# Reading a nanobody interface on a Legionella signalling protein

The starting design is a 116-residue nanobody set against a sensory histidine-kinase / response regulator from Legionella, possibly just one domain of it.

Target sequence: MSYPIHILIVEDSEIAQMAIEASLAQHGCIVDVAHDAECALQKAHSHHYDVILMDINLGSGLDGFDLAAQIKSQSVLNKKTSIAAVTSHIEPEYRDKAKAVGMVGYFNKPFTHQHAEKIVGFVKNNQLVRILSHMK

Starting nanobody: QVQLQESGGGLVQAGGSLRLSCVASGRSISDDTMVWFRQAPGKERKFVAAIAILVILYAESVKGRFTISRDNAKNTVHLQMNSLKPEDTAVYYCHSEDRARYDEYWGKGTQVTVSS

This is the structural model for those sequences.
Amino acid sequence: MSYPIHILIVEDSEIAQMAIEASLAQHGCIVDVAHDAECALQKAHSHHYDVILMDINLGSGLDGFDLAAQIKSQSVLNKKTSIAAVTSHIEPEYRDKAKAVGMVGYFNKPFTHQHAEKIVGFVKNNQLVRILSHMK
Amino acid sequence: QVQLQESGGGLVQAGGSLRLSCVASGRSISDDTMVWFRQAPGKERKFVAAIAILVILYAESVKGRFTISRDNAKNTVHLQMNSLKPEDTAVYYCHSEDRARYDEYWGKGTQVTVSS
Repeated sequence: MSYPIHILIVEDSEIAQMAIEASLAQHGCIVDVAHDAECALQKAHSHHYDVILMDINLGSGLDGFDLAAQIKSQSVLNKKTSIAAVTSHIEPEYRDKAKAVGMVGYFNKPFTHQHAEKIVGFVKNNQLVRILSHMK
Repeated sequence: QVQLQESGGGLVQAGGSLRLSCVASGRSISDDTMVWFRQAPGKERKFVAAIAILVILYAESVKGRFTISRDNAKNTVHLQMNSLKPEDTAVYYCHSEDRARYDEYWGKGTQVTVSS
């Protein structure tokens, strides 16, 4: 029995949470959900995730870019974890900011099964890179 | 304290088979990247096979002959070596890499000797 991919979704909308979770579950992922930044930080301090999916708007003053930076700086378990944006924002400057803070993907809502496939692909590619770093 | 212990090495005639095991203690390796390396006398350590959650990869020289597998219930990784050749003679090392921190652990190795 293989070990499943663990994904954290940071999303304050229950309907969006359910849609993203359902799509990822179809790809065999185990999903944790954080509805705000405090919950996300607590989960990231307690568990390792293969990918974190981050809504940019979290309903408070802390946006998803700030939260991503905070996870990378404060979480021993997730400082190397890939973070991707899942958001309704289509403005080019949001994509640029995501790239600048080192996010590996930017996905506009609604979240699709093609998005889920690409997220699983990020995990596979990272594993390949780690293995190849050991080949000589 | 984390320890990796290899077993299953030995002397075998060309064309034979051996099954190596690497048992971990002190932590779970169920989601680690696990790698087998080998080192012949006077040569550099070389990659043999790796298993991660989504990826299995083999060196070209062993592809089709060796199979890496994982038994998470026993916290163990195996290397099934079939159709062994004299050039497979080496000390085989188990290596683990933690996925969160990339901490690395090594076993002490097990000798495999393939005679003509």

Numbering runs sequentially along each chain, without an antibody scheme. All structures and binding changes here come from a model's assessment of predicted interfaces, not from measurement.

The nanobody's CDR2 lies along the target's helical stretch from Val123 to Ile131 and, with CDR1, meets target Tyr3. Framework residues Phe37 and Phe47 cover target Ile131, His134 and Met135. CDR3 spans from target Arg130 and His134 to loops bearing His48, Asp50, Val76, Leu77 and Lys80.

Every mutation is in the nanobody. Each variant is built on and compared with the incumbent, the best design so far.

## Variant 1

In CDR3, Arg99 forms a salt bridge with target Asp50, and Tyr102 rests against target Lys80 and Arg130. What do Arg99Ile and Tyr102Thr do?

Prediction: They are predicted to weaken binding greatly, and the model finds no reliable pose. Losing both a charge pair and a broad aromatic surface is a plausible cause.

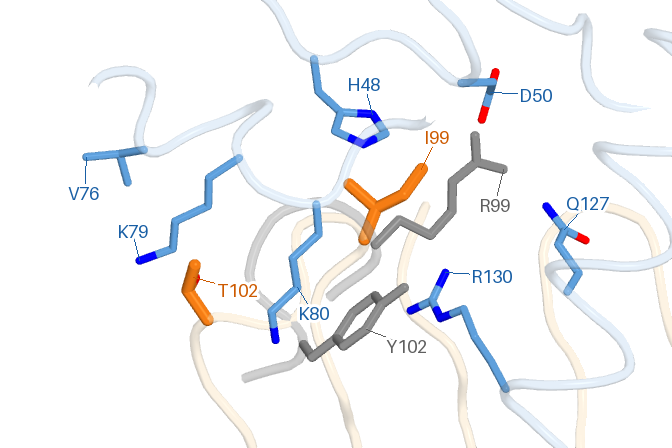
Arg99Ile and Tyr102Thr near target Asp50, Lys80 and Arg130, with old side chains gray, new ones orange and target residues blue. Only one of the repeated predictions is pictured each time, with dashes for its possible hydrogen bonds; a bond that most other predictions lack is treated as absent in the text.

## Variant 2

Leu54 in CDR2 sits among target Ile5, Val123, Lys124 and Gln127, its backbone hydrogen-bonded to Gln127. Glu104 in CDR3 grazes target His134. How do Leu54Gly and Glu104Asn fare?

Prediction: Predicted affinity is much lower, with no dependable placement. Glycine probably leaves the leucine's niche empty and loosens the loop, though the second mutation may contribute.

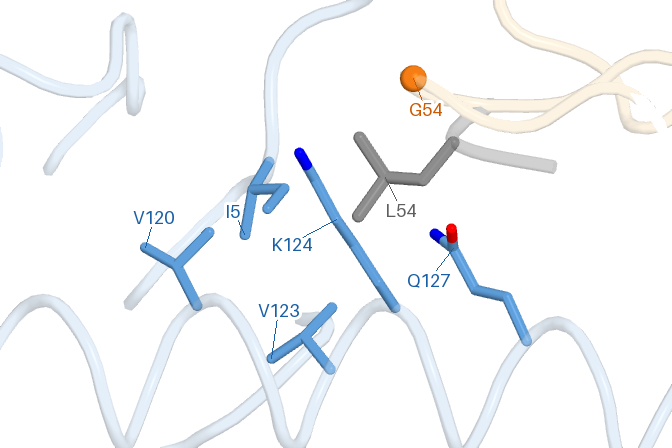
Leu54Gly beside target Ile5, Val123, Lys124 and Gln127.

## Variant 3

Leu57 in CDR2 leans on target Ile131, and Arg101 in CDR3 on target Val76. What follows from Leu57Gly and Arg101Lys?

Prediction: The calculation disfavors the pair. Gly57 hardly reaches Ile131, and Lys101 only brushes target Val76 and Leu77. Nanobody Thr33 and His95 also lose contact, while Phe47 gains target His134. Thinner packing is the likely cost.

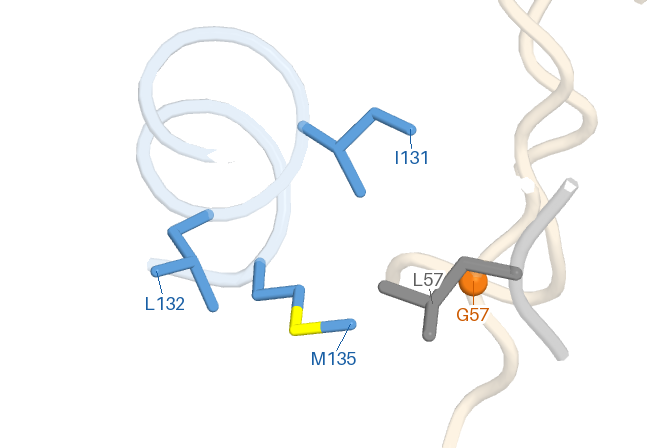
Leu57Gly beside target Ile131, Leu132 and Met135.

## Variant 4

Asp31 in CDR1 touches target Tyr3, and Arg99 pairs with target Asp50. What is the effect of Asp31Glu with Arg99Leu?

Prediction: The combination is predicted to be strongly deleterious, and its pose is uncertain. Leucine cannot offer Asp50 a charge or a side-chain hydrogen bond, which may matter more than lengthening the acid at 31.

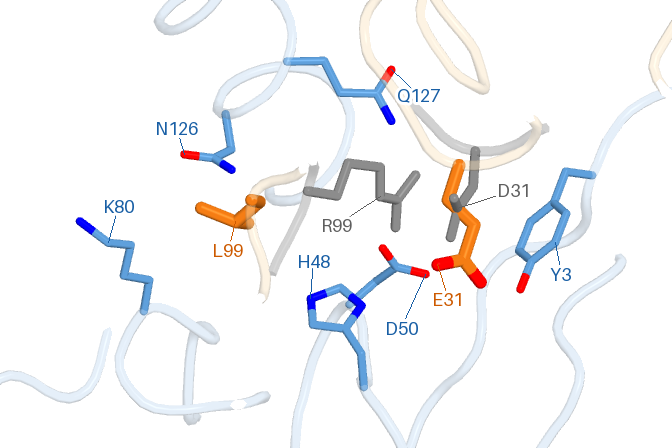
Arg99Leu and Asp31Glu, laid onto the incumbent's pose, near target Tyr3, His48 and Asp50.

## Variant 5

Leu57 contacts target Ile131, and Arg101 contacts target Val76. How do Leu57Tyr and Arg101Tyr compare?

Prediction: Predicted affinity is lower. Tyr57 spreads over target Leu128, Ile131, Leu132 and Met135, and Tyr101 over target Val76 and Leu77. However, nanobody Thr33 leaves Ile131 and His95 leaves target His134, so the rings may gain surface at the expense of the surrounding fit.

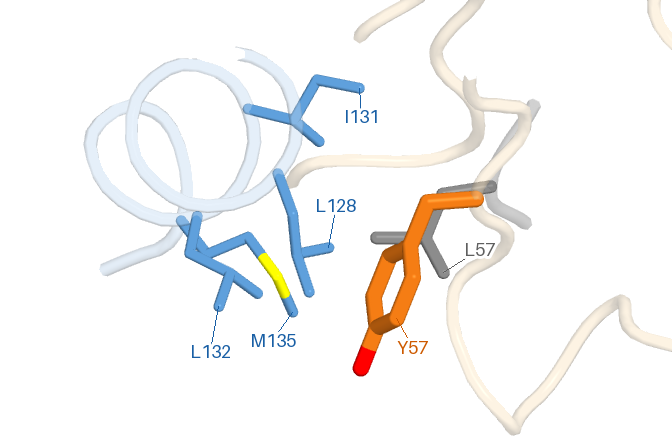
Leu57Tyr beside target Leu128, Ile131, Leu132 and Met135.

## Variant 6

Ala52 in CDR2 lies against target Gln127, and Arg101 against target Val76. What happens with Ala52Val and Arg101Asp?

Prediction: They are heavily disfavored by the calculation. Val52 adds target Ile131 to its contacts, while Asp101 leaves Val76 and merely skims target Lys79 and Lys80. Other contacts shift, with Leu54 slipping off target Val123. The branched valine may push CDR2 out of position.

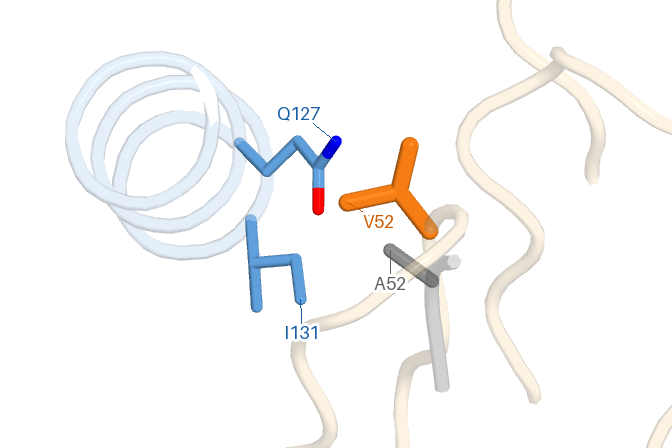
Ala52Val beside target Gln127 and Ile131.

## Variant 7

Asp31 in CDR1 and Ile53 in CDR2 both meet target Tyr3. What do Asp31Phe and Ile53Pro do?

Prediction: They are predicted to strengthen binding, and both enter the incumbent. Phe31 and Pro53 keep Tyr3, and Pro53 also reaches target Gln127. Leu54 gains Tyr3 and Val35 gains target His134, although Val55 loses its backbone hydrogen bond to Gln127. Proline may brace the loop in a useful shape, but neither mutation is tested alone.

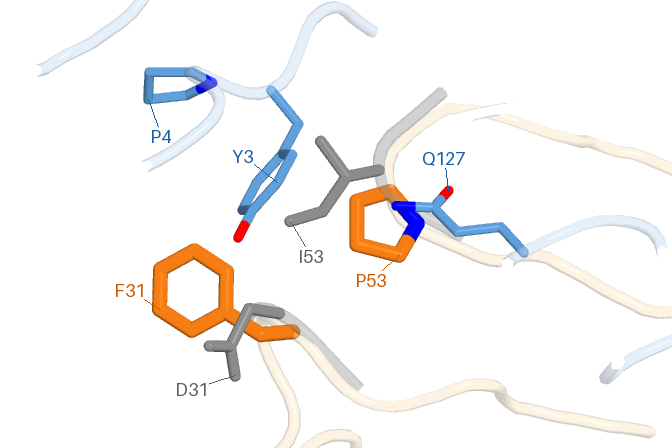
Ile53Pro and Asp31Phe beside target Tyr3, Pro4 and Gln127.

## Variant 8

Leu54 now nestles among target Tyr3, Ile5, Val123, Lys124 and Gln127, while Tyr102 covers target Lys80 and Arg130. How do Leu54Arg and Tyr102His fare?

Prediction: A large drop in affinity is predicted, and no trustworthy pose emerges. Arginine may be too long for the niche and brings positive charge near Lys124. Histidine also offers less surface than tyrosine.

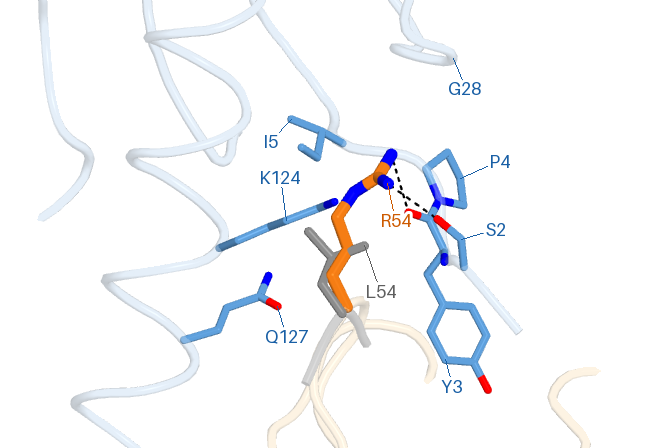
Leu54Arg beside target Tyr3, Ile5, Lys124 and Gln127.

## Variant 9

Leu54 fills the same niche. Arg99 pairs with target Asp50 and hydrogen-bonds to target Tyr3 and His48. What follows from Leu54Phe and Arg99Lys?

Prediction: The pair is predicted to be highly deleterious, leaving the placement unresolved. A rigid ring may crowd the niche, and lysine keeps the charge without arginine's broad hydrogen-bonding group.

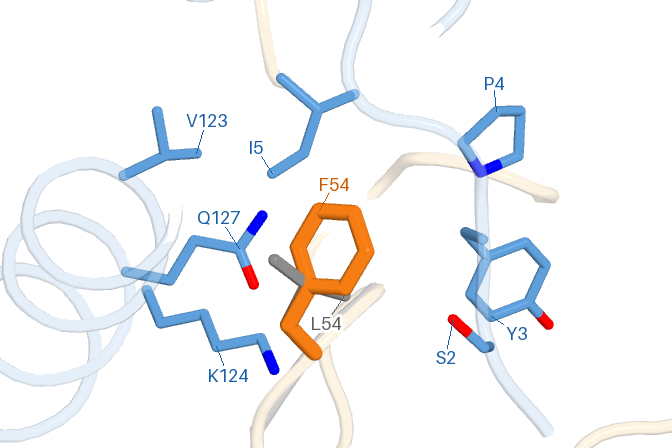
Leu54Phe beside target Tyr3, Ile5, Val123 and Gln127.

## Variant 10

Val35 in CDR1 touches target His134, and Leu54 sits between the target's N-terminal loop and helix. What is the effect of Val35Thr with Leu54Asn?

Prediction: The calculation favors them, and both are carried forward. Thr35 makes no lasting contact. Asn54 stays against target Lys124 and Gln127, adding hydrogen bonds to Gln127 and the backbone of target Tyr3, which the Pro53 backbone now also binds. These bonds plausibly outweigh the loss of the salt bridge between Arg99 and target Asp50.

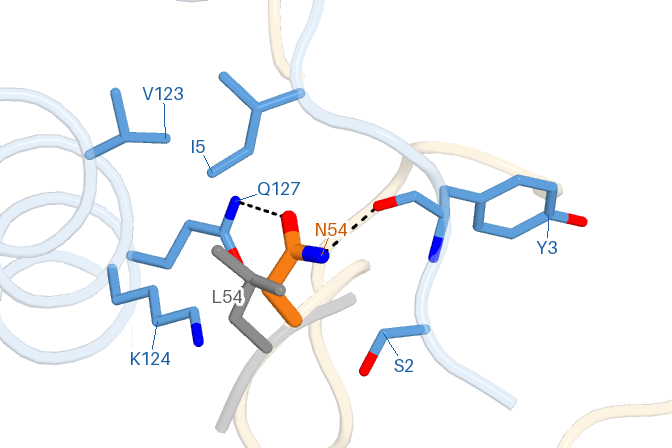
Leu54Asn beside target Tyr3, Lys124 and Gln127.

## Variant 11

Asn54 links target Tyr3 and Gln127, and its CDR2 neighbor Val55 lies on target Lys124, Gln127 and Ile131. What happens with Asn54Ala and Val55Tyr?

Prediction: Binding is predicted to weaken sharply, with no convincing pose. Alanine cannot make the amide's hydrogen bonds, and tyrosine may be too bulky against the helix.

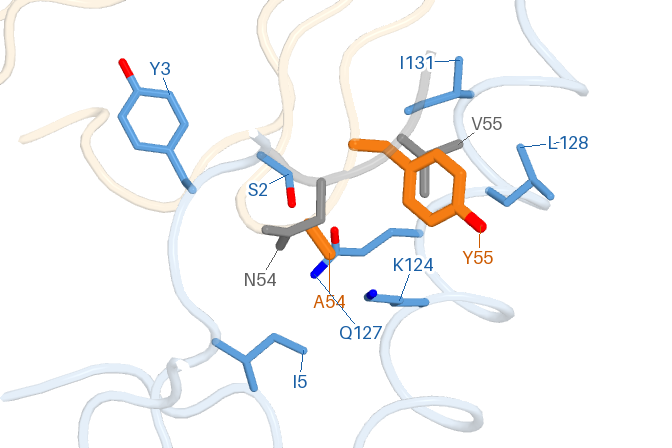
Asn54Ala and Val55Tyr near target Tyr3, Lys124, Gln127 and Ile131.

## Variant 12

Ser30 in CDR1 lightly brushes target Tyr3, and Ala52 abuts target Gln127. How do Ser30Glu and Ala52Val compare?

Prediction: Predicted affinity is far lower, and the model cannot settle on a pose. Val52 has now fared poorly with different partners, suggesting there is little room beside Gln127.

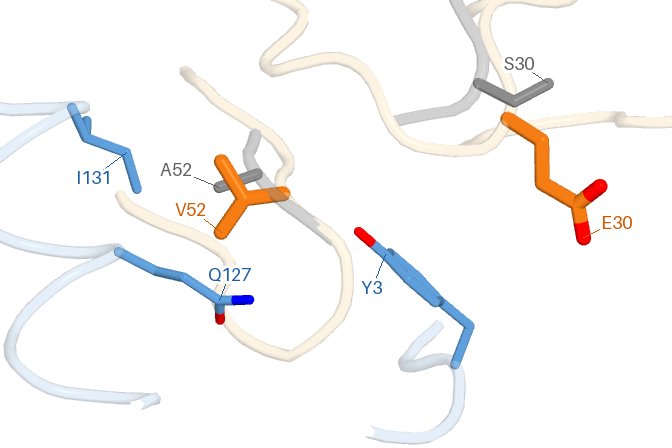
Ala52Val and Ser30Glu near target Tyr3, Gln127 and Ile131.

## Variant 13

Phe31 rests on target Tyr3, while Asn54 hydrogen-bonds to that residue's backbone and to target Gln127. What do Phe31Ser and Asn54Gln do?

Prediction: They are predicted to be beneficial, and both join the incumbent. Ser31 still touches Tyr3. Gln54 keeps the asparagine's hydrogen bonds and reaches target Ile5. Arg99 packs against Tyr3 and regains target Asp50, although Pro53 loses its backbone bond. The longer amide may combine leucine-like packing with polar anchoring, but the credit cannot be divided.

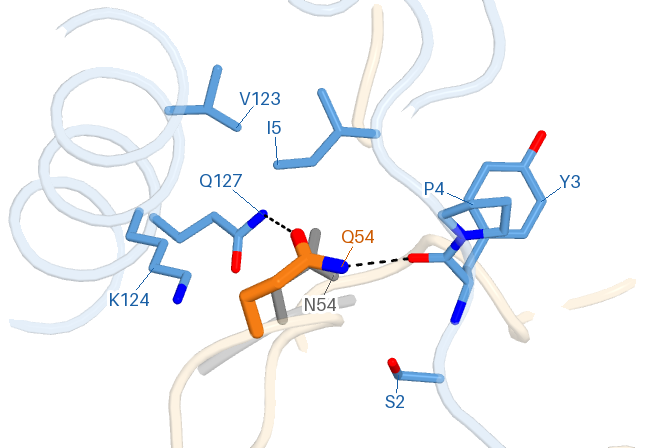
Asn54Gln beside target Tyr3, Ile5, Lys124 and Gln127.

## Variant 14

In CDR3, Ala100 touches target His48 and Leu77, and Tyr102 lies along target Lys80 and Arg130. What follows from Ala100Thr and Tyr102Trp?

Prediction: The calculation strongly disfavors them. Thr100 keeps His48 but loses Leu77, while Trp102 retains the tyrosine's partners. Extra bulk may unsettle the loop, though so small a contact change hardly explains the drop.

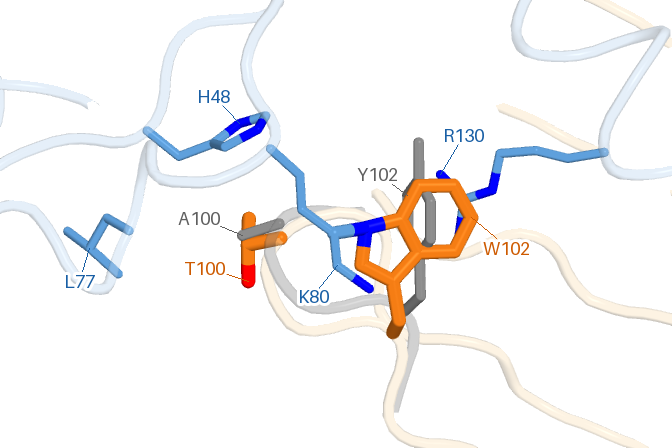
Ala100Thr and Tyr102Trp near target His48, Leu77, Lys80 and Arg130.

## Variant 15

Ser31 meets target Tyr3, and Arg101 meets target Val76. How do Ser31Asp and Arg101Glu fare?

Prediction: They are predicted to weaken binding. Both new residues keep those partners, but Arg99 stops packing against Tyr3. The added negative charge may suit this surface less well, although the contacts offer little explanation.

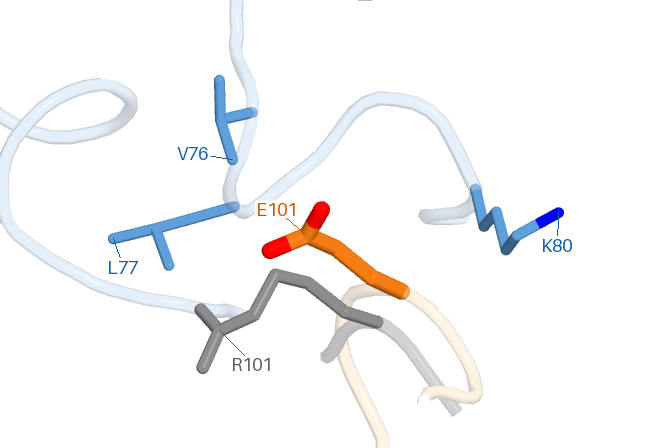
Arg101Glu beside target Val76, Leu77 and Lys80.

## Variant 16

Arg99 lies against target Tyr3 and His48 and pairs with target Asp50. Tyr102 spans target Lys80 and Arg130. What is the effect of Arg99Lys with Tyr102Gln?

Prediction: Predicted affinity is much lower. Lys99 preserves the salt bridge and His48 contact but loses Tyr3, and Gln102 loses Arg130. A hydrogen bond from Gln54 to target Gln127 also disappears. Side-chain shape seems to matter here as well as charge.

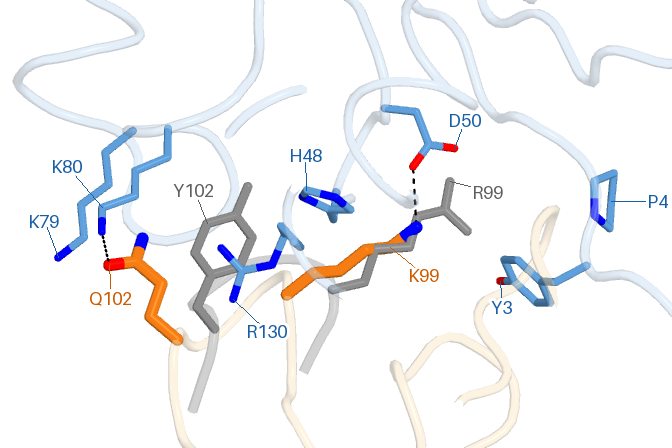
Arg99Lys and Tyr102Gln near target Tyr3, Asp50, Lys80 and Arg130.

## Variant 17

Glu97 in CDR3 forms a salt bridge with target Arg130 and a hydrogen bond with target His134. Tyr102 rests on Arg130 and target Lys80. What happens with Glu97Asp and Tyr102Trp?

Prediction: The pair is predicted to be severely deleterious. Both replacements keep their contacts, while Gln54 loses a hydrogen bond to target Gln127. The cause is unclear, though Trp102 recurring in a large loss suggests a poor fit for the bigger ring.

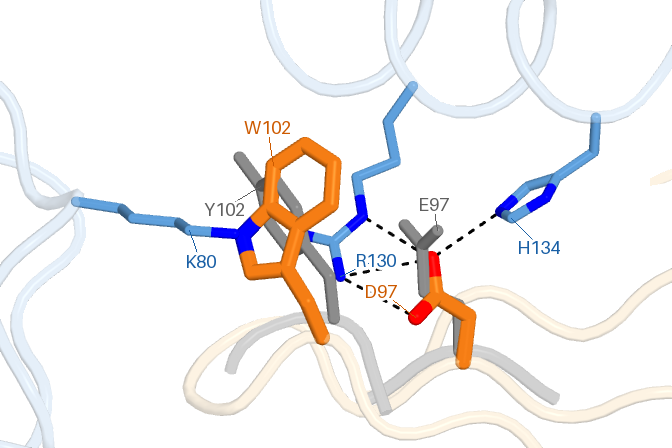
Glu97Asp and Tyr102Trp near target Lys80, Arg130 and His134.

## Variant 18

Ala52 sits against target Gln127, and Arg101 against target Val76. How do Ala52Ile and Arg101Lys compare?

Prediction: Binding is predicted to weaken greatly, with no reliable pose. Lys101 accompanied a milder loss in variant 3, which points toward crowding by isoleucine, as suspected for valine.

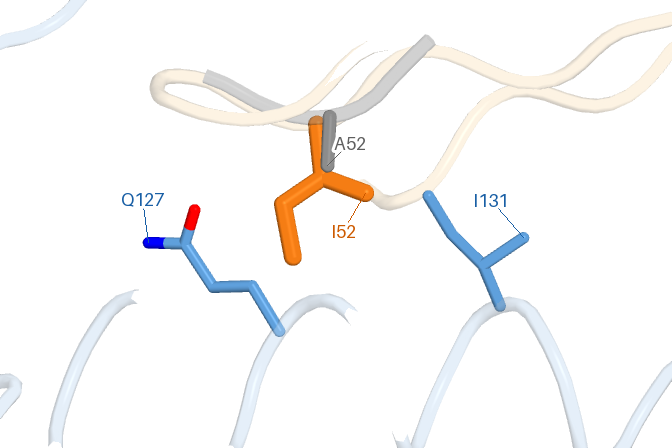
Ala52Ile beside target Gln127 and Ile131.

## The best design

Variant 13 is the overall best, carrying Asp31Ser, Val35Thr, Ile53Pro and Leu54Gln relative to the start. Its predicted affinity is far higher than the starting design's, and its interface is modelled with confidence.

Final nanobody: QVQLQESGGGLVQAGGSLRLSCVASGRSISSDTMTWFRQAPGKERKFVAAIAPQVILYAESVKGRFTISRDNAKNTVHLQMNSLKPEDTAVYYCHSEDRARYDEYWGKGTQVTVSS

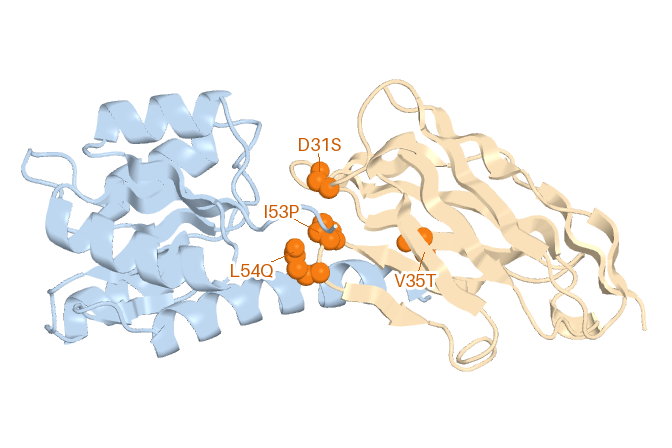
The final complex, with the target pale blue, the nanobody pale orange and side chains that differ from the start as orange spheres.

## What this target wants

Because the mutations come in pairs, preferences at single positions are inferences.

In CDR2, the predictions favor an amide at 54, glutamine in the best design, linking the target's Tyr3 backbone to Gln127. They favor proline at 53 and a small alanine at 52. Medium aliphatic residues at 55 and 57, together with Phe47, cover the hydrophobic helix face around target Ile131. Position 31 in CDR1 appears more accommodating, with serine enough to touch target Tyr3.

In CDR3, the predictions favor keeping Glu97 against target Arg130 and His134, Arg99 among target Tyr3, His48 and Asp50, and Tyr102 across target Lys80 and Arg130. Ala100 and Arg101 complete the contact with the target's loops.

The calculation disfavors variants with branched residues at 52, with glycine, alanine, arginine or phenylalanine at 54, or with glycine or tyrosine at 57. Every replacement tried at 99, 101 and 102 is also part of a predicted loss. Overall, it prefers well-placed hydrogen bonds and a close fit to added bulk.